Side-chain replacements in a minibinder against a Pseudomonas Cro/CI family regulator

The surface covered by this binder ran along an exposed strand of its target, a Cro/CI family transcriptional regulator from Pseudomonas. At one end lay a loop carrying a phenylalanine and a proline, and toward the other lay a short loop between two helices. The 76-residue minibinder paired its third strand with the target strand and set its second helix alongside. Nothing was tested at the bench: the structures and all effects on binding were computed predictions.

Target sequence: MISENCGVADSIRLPLDEFARGRQDAAAKDLGVRQAAISKALRVGRTIFVTRHADGSCSAFEERPFPSQRVGGAA

Starting binder sequence: SKYYENAEVFIQSLVKRGKNYYLTMFIKMGSEAMNMLLRISEKDFKKYSLDRIIREGRYTAKEAAFSMDFGEDFNQ

Predicted structure:
Amino acid sequence: MISENCGVADSIRLPLDEFARGRQDAAAKDLGVRQAAISKALRVGRTIFVTRHADGSCSAFEERPFPSQRVGGAA
Amino acid sequence: SKYYENAEVFIQSLVKRGKNYYLTMFIKMGSEAMNMLLRISEKDFKKYSLDRIIREGRYTAKEAAFSMDFGEDFNQ
Repeated sequence: MISENCGVADSIRLPLDEFARGRQDAAAKDLGVRQAAISKALRVGRTIFVTRHADGSCSAFEERPFPSQRVGGAA
Repeated sequence: SKYYENAEVFIQSLVKRGKNYYLTMFIKMGSEAMNMLLRISEKDFKKYSLDRIIREGRYTAKEAAFSMDFGEDFNQ
């Protein structure tokens, strides 16, 4: 009984680069993906946010523009 | 491995914030899931039908799910 409902997220939300900084292997375990997926997502500049839920689990969401565009990192 | 071809995409909401519309989708891949938010400018929202936005959004969601599952071990 830790979660609170405030009508919005009641958890901490971090950009993936902050969530995984110095801990890509652990971040991959938290999200149920491989570390290579984390590394690649950061390298190509995908806009991903991680939410840690009240039960300790983590989930991710990604923001993308429409119409589809290449996910571009600015040089 | 993953089964991205079996991914199910659920449309959760479409809301306008500022000058953009945001289509929120939930992507279920067996026991795994992720969310995706499409950002659509006012100009593009008027230019494309909602049906086309949803259809292309579903393809984009499945592609994103595939990218999160390489089917390979971590970097070596």

Each step made one or two replacements in the current lead, meaning the best design up to that point. Replacements always refer to binder residues.

Step 1. L37R/F74L changed one position in the pairing strand and one in the C-terminal loop. L37 had made backbone hydrogen bonds with target E62 and R64 and rested against E63, while F74 had no stable contact. The pair was predicted to impair binding and was dropped. The variant could not be placed reliably on the target, and this step alone could not assign the loss to either replacement.

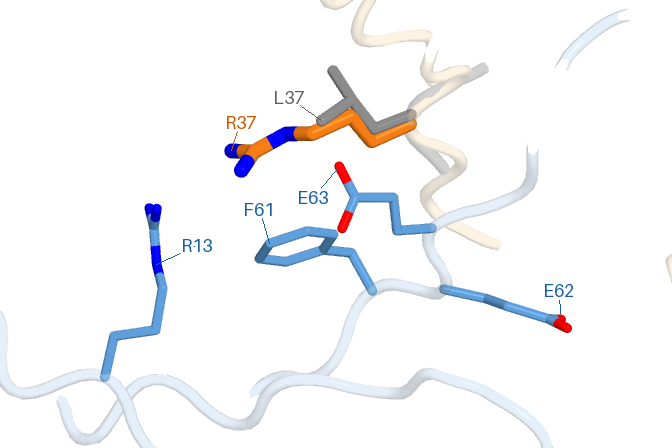
L37R beside target R13, F61, E62 and E63, with the old side chain in gray, the new one in orange and target residues in blue. The close-ups each come from a single predicted structure, whose polar contacts are dashed; a bond that most other predictions lack is treated as absent in the text.

Step 2. M68F altered a second-helix methionine that had only grazed target V33, A37, R46 and I48. The modelled interface deteriorated sharply, and methionine stayed. No dependable bound structure emerged. A flexible chain may have fitted between the helix and the target where a rigid ring could not.

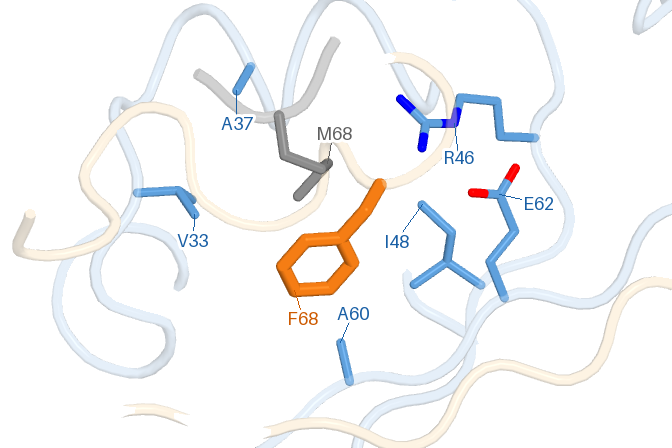
M68F laid onto the earlier design's pose, with target V33, A37, R46, I48, A60 and E62.

Step 3. Y48H exchanged a loop tyrosine that had lain against target F66 and P67. It was predicted to impair binding, so the starting design remained the current lead. The variant's position on the target was uncertain. Histidine, being smaller and more polar, was plausibly a poorer cover for these two nonpolar residues.

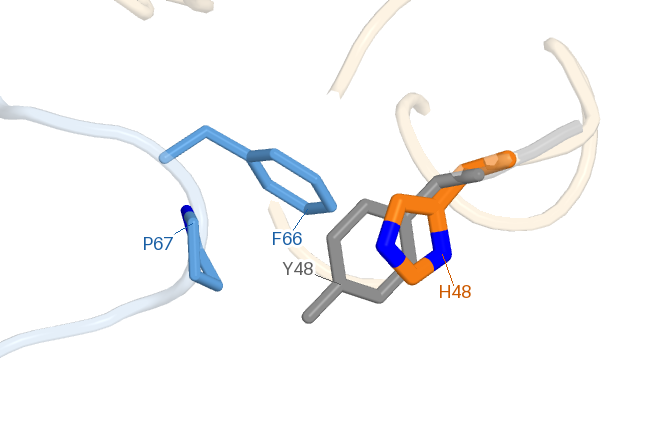
Y48H superimposed on the earlier design's pose, next to target F66 and P67.

Step 4. E32L replaced a glutamate, early in the pairing strand, that had brushed target G32. The modelled interface improved, and the variant became the current lead. The leucine made light contact with target L31 and V33. These nonpolar neighbours probably suited a hydrocarbon side chain better than a carboxylate, which is costly to withdraw from water.

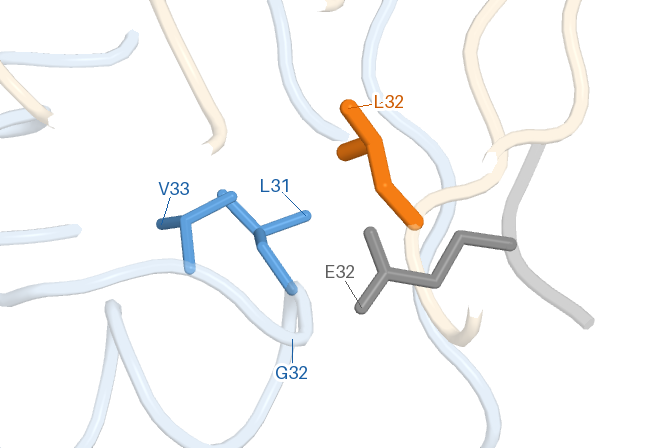
E32L with target L31, G32 and V33.

Step 5. L37Y put an aromatic ring in mid-strand, where leucine had leaned on target F61 and E63 and bonded through its backbone to E62 and R64. This was predicted to impair binding severely and was discarded. With no trustworthy pose to inspect, one possible explanation was that the broad, stiff ring did not fit between its neighbours across the paired strands.

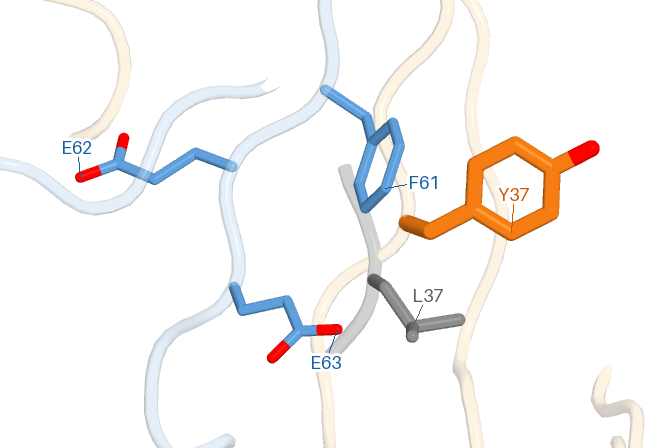
L37Y with target F61, E62 and E63.

Step 6. S67W/G71V enlarged two small residues in and just after the second helix. S67 had lightly touched target A37 and R46, and G71 had skimmed target A36, A37 and K40. The modelled interface deteriorated greatly, and neither replacement was kept. The binder found no well-defined placement. Added bulk may have held it away from the target helix, although either replacement could have been responsible.

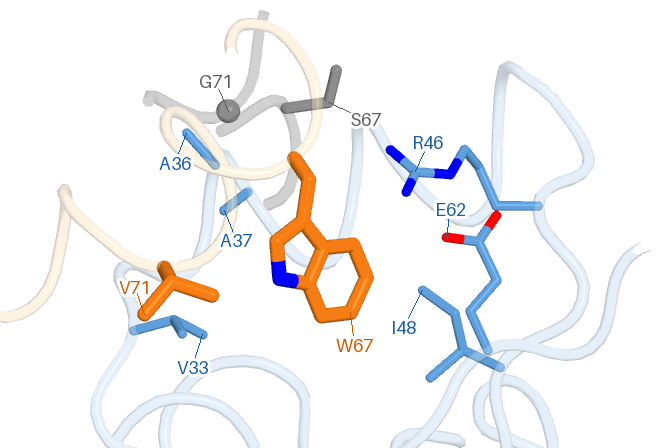
S67W/G71V with target V33, A36, A37, R46, I48 and E62.

Step 7. M36R introduced a positive charge where the strand methionine had nestled against target E62 and R64. It was predicted to impair binding strongly and was set aside. The new contacts could not be read with confidence. Although target E62 offered an opposite charge, target R46 and R64 were also close, so the arginine may have met both repulsion and crowding.

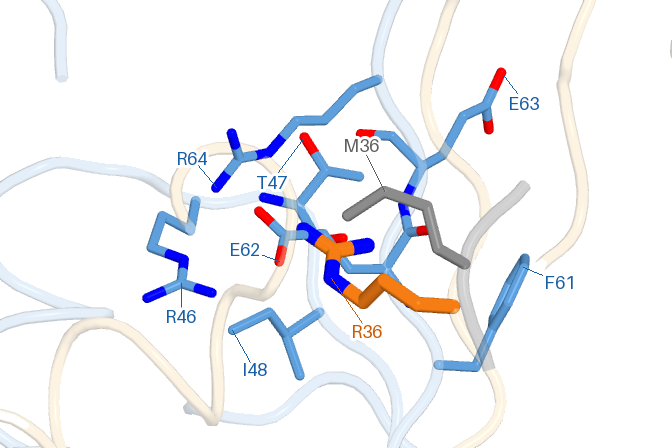
M36R laid onto the earlier design's pose, among target residues including R46, I48, E62 and R64.

Step 8. I53M swapped one hydrophobic residue for another at a second-helix position that had touched target F66. The modelled interface deteriorated markedly, and isoleucine was retained. No reliable complex was obtained. So large an effect from a conservative change suggested that the branched shape mattered, perhaps for the binder's own packing as well.

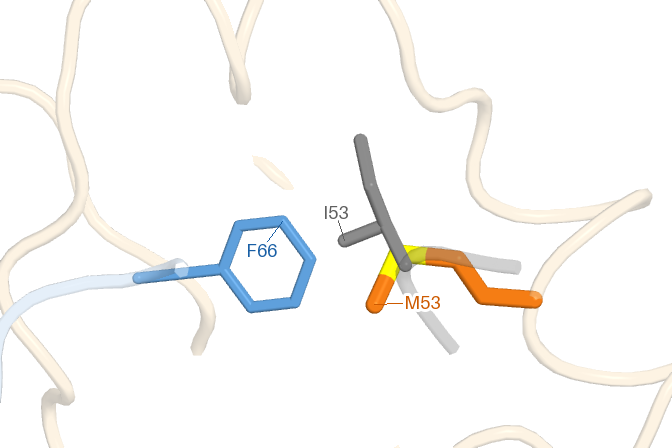
I53M overlaid on the earlier design's pose, beside target F66.

Step 9. I40M/D73E changed a strand residue that had contacted target F66 and a loop residue that had formed a salt bridge with target K40. Predicted binding was essentially unchanged, and the current lead stood. M40 still reached target F66, but E73 had no steady partner, and binder L38 lost contact with target R64. Unless the two effects cancelled, position 40 tolerated methionine and the salt bridge contributed little.

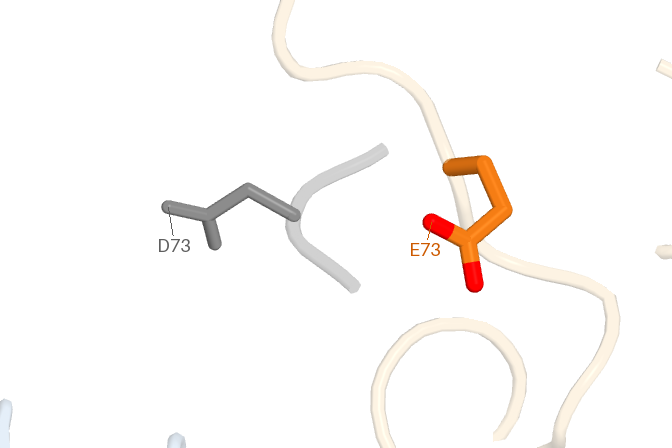
D73E with the old binder laid onto the new pose and no target residue near enough to be drawn.

Step 10. L37R/D69M combined replacements in the strand and the second helix. L37 had lain against target F61 and E63, with backbone bonds to E62 and R64, while D69 had only just reached target G32 and R34. The pair was predicted to improve binding greatly, and both were carried forward. R37 kept the leucine's contacts and added a salt bridge to target E63. M69 settled on target V33 and made a backbone hydrogen bond with R34. Binder S67 gained a hydrogen bond to target R46 and binder F70 met target R34, while binder N35 and M68 lost their packing against target F61 and R46, respectively. Both the charge pair and a better-seated helix may have helped. Neither replacement was tested alone, and L37R had fared differently alongside F74L in step 1.

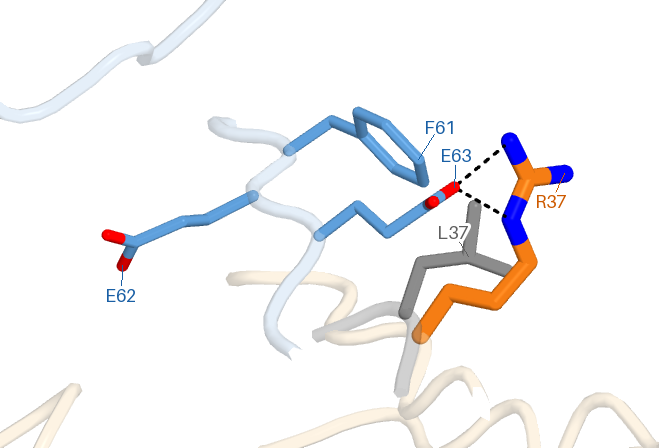
L37R with target F61, E62 and E63.

Step 11. L32Q placed a polar amide where leucine by then sat against target V33. The modelled interface deteriorated, so leucine stayed. Q32 touched target G32 and hydrogen-bonded to its backbone, but binder A33 lost its backbone bond to target A60, and binder M34 and M69 came away from target E62 and V33. Regained contacts from binder N35 to target F61 and binder D73 to target K40 did not compensate. As in step 4, a nonpolar side chain seemed to seat this end of the strand better.

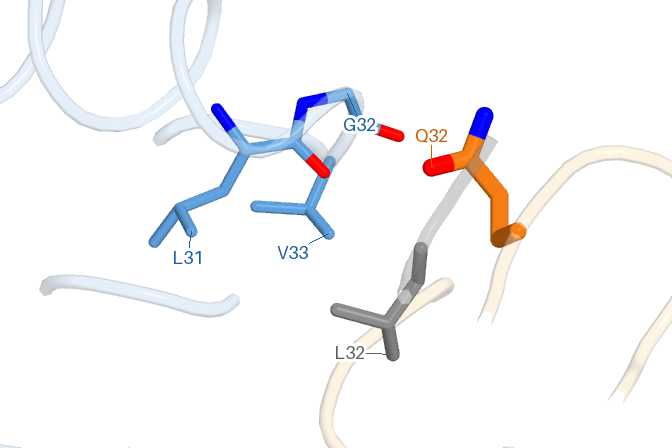
L32Q with target L31, G32 and V33.

Step 12. M36H put a compact polar ring in place of the methionine lying against target E62 and R64. It was predicted to impair binding heavily and was not kept. The bound arrangement was unresolved. Taken with M36R, the result suggested that this site called for a flexible, nonpolar chain despite its charged neighbours, whose side chains also offer hydrocarbon surface.

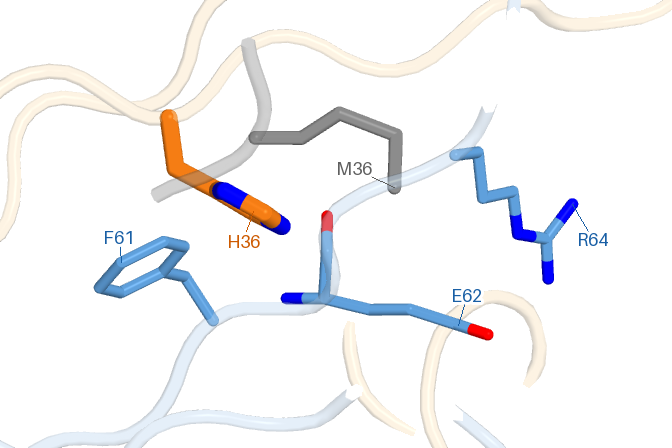
M36H with target F61, E62 and R64.

Step 13. I53S shortened the helix residue that had abutted target F66 and made it polar. The modelled interface deteriorated steeply, and the current lead was unchanged. S53 had no lasting target contact, and the binder shifted. Binder D44 lost target P67 and binder Y48 lost both F66 and P67, while binder A33 and R39 picked up target S59 and P65. Since methionine had also fared badly, isoleucine probably helped to shape the binder surface that received the target loop.

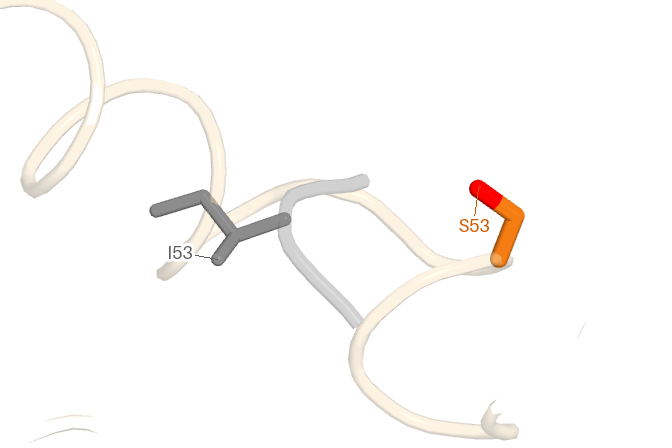
I53S with the old binder laid onto the new pose and no target residue within drawing distance.

Step 14. N35T changed a strand residue whose backbone had hydrogen-bonded to target A60 and E62. This was predicted to improve binding, and it joined the current lead. T35 preserved those bonds and added contact with target F61. Threonine branches close to the backbone and favors strands, so it may have steadied the pairing while offering nonpolar surface to the ring.

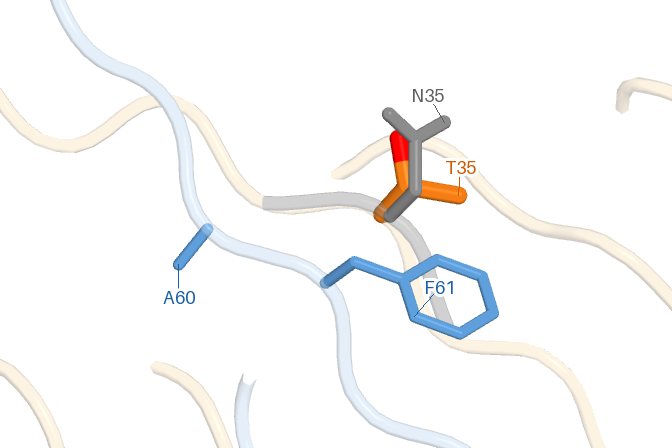
N35T with target A60 and F61.

Step 15. Y48I substituted an aliphatic side chain for the tyrosine covering target F66 and P67. Predicted binding stayed about level, and tyrosine was retained. I48 reached only target P67. Binder L38 and I53 lost contact with target R64 and F66, respectively, while the backbone of binder G71 gained a hydrogen bond to target K40. Compared with Y48H, this suggested that hydrophobic character mattered more here than a ring.

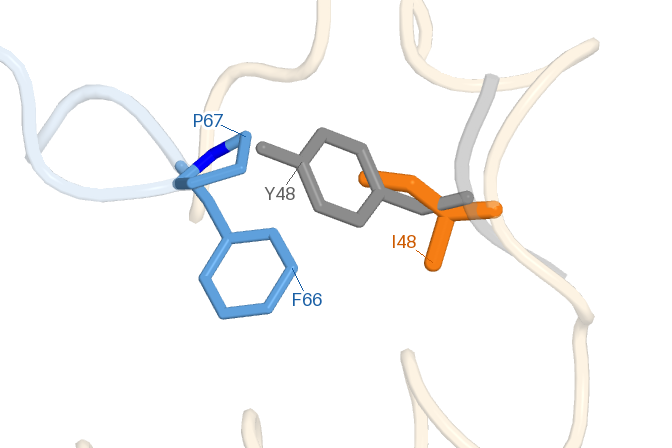
Y48I with target F66 and P67.

Step 16. E56F replaced a second-helix glutamate that had rested on target F66. The modelled interface deteriorated, and the replacement was dropped. F56 touched the same target residue, and the contacts did not explain the loss.

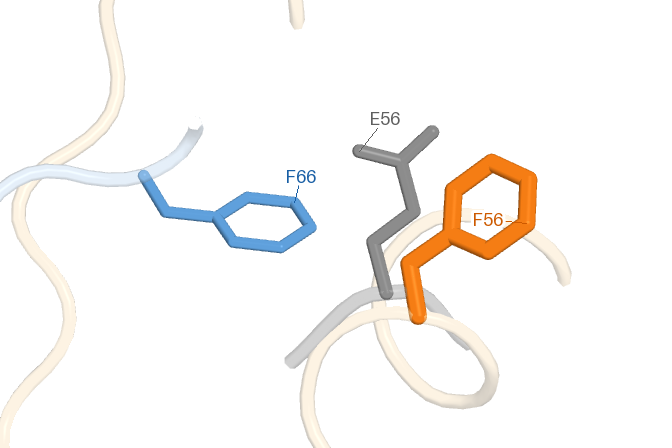
E56F with target F66.

Step 17. S31A/M69F altered two residues facing the loop between the target's helices. S31 had hydrogen-bonded to the backbone of target G32, and M69 had pressed on target V33 while sharing a backbone bond with R34. The pair was predicted to impair binding and was not adopted. A31 only grazed target L31 and G32, F69 made only glancing contact with target G32, V33 and R34, and binder F70 lost its hold on target R34. The missing hydroxyl, the stiffer ring or both could have loosened this region.

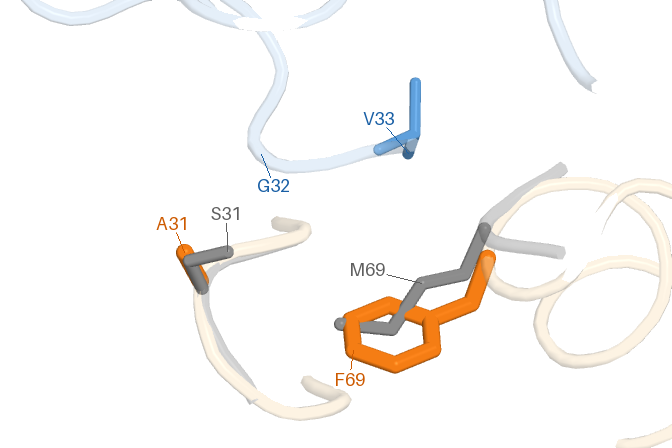
S31A/M69F with target G32 and V33.

Step 18. I40Y/F70E changed opposite ends of the interface, where I40 had met target F66 and F70 had lain against target R34. The modelled interface deteriorated, leaving the current lead in place. Y40 still touched target F66, E70 formed a salt bridge with target R34, and binder R39 gained contact with target P65. However, binder L38, Y48 and I53 lost contact with target R64, P67 and F66, respectively. The larger tyrosine may have disturbed that cluster, though the two replacements were not separated.

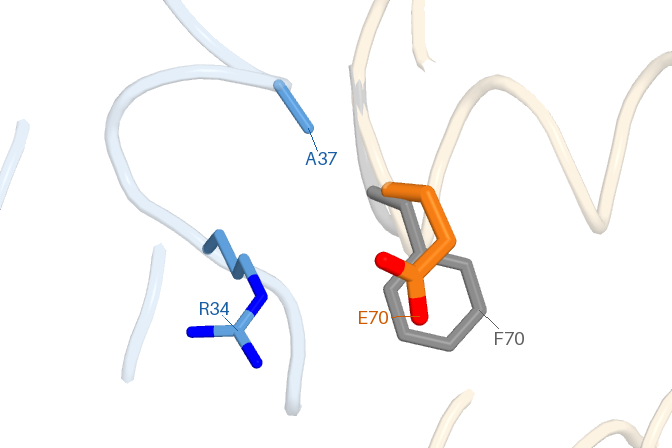
F70E with target R34 and A37.

The best design overall was the one from step 14. It carried E32L/N35T/L37R/D69M, had a confidently modelled interface and was predicted to bind far better than the starting design.

Final binder sequence: SKYYENAEVFIQSLVKRGKNYYLTMFIKMGSLAMTMRLRISEKDFKKYSLDRIIREGRYTAKEAAFSMMFGEDFNQ

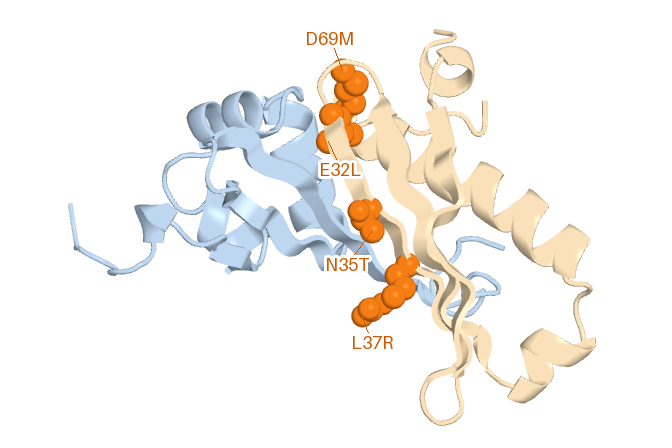
The whole final complex, with the target in pale blue, the binder in pale orange and the side chains that differ from the start as orange spheres.

The predictions favored a binder built on backbone pairing, with binder positions 33, 35, 37 and 39 hydrogen-bonded along target A60, E62, R64 and F66. On that strand they favored threonine at 35 beside target F61 and methionine at 36 against target E62 and R64. In the best design, arginines at 37 and 39 both paired with target E63, and binder E63 paired with target R64.

At either end, the predictions favored nonpolar side chains of a fitting shape. Around target F66 and P67, this meant isoleucine at 53 and tyrosine or isoleucine at 48, accompanied by binder L38 and I40. At target G32 to R34, it meant leucine at 32, together with binder S31, M69 and F70, although those three, like R37, were judged only in paired replacements.

The predictions argued against arginine or histidine at 36, tyrosine at 37, methionine or serine at 53, polar residues at 32, histidine at 48 and phenylalanine at 56 or 68. They also disfavored enlarging 67 and 71 together, so a light contact on the second helix was no assurance of room for a bigger side chain.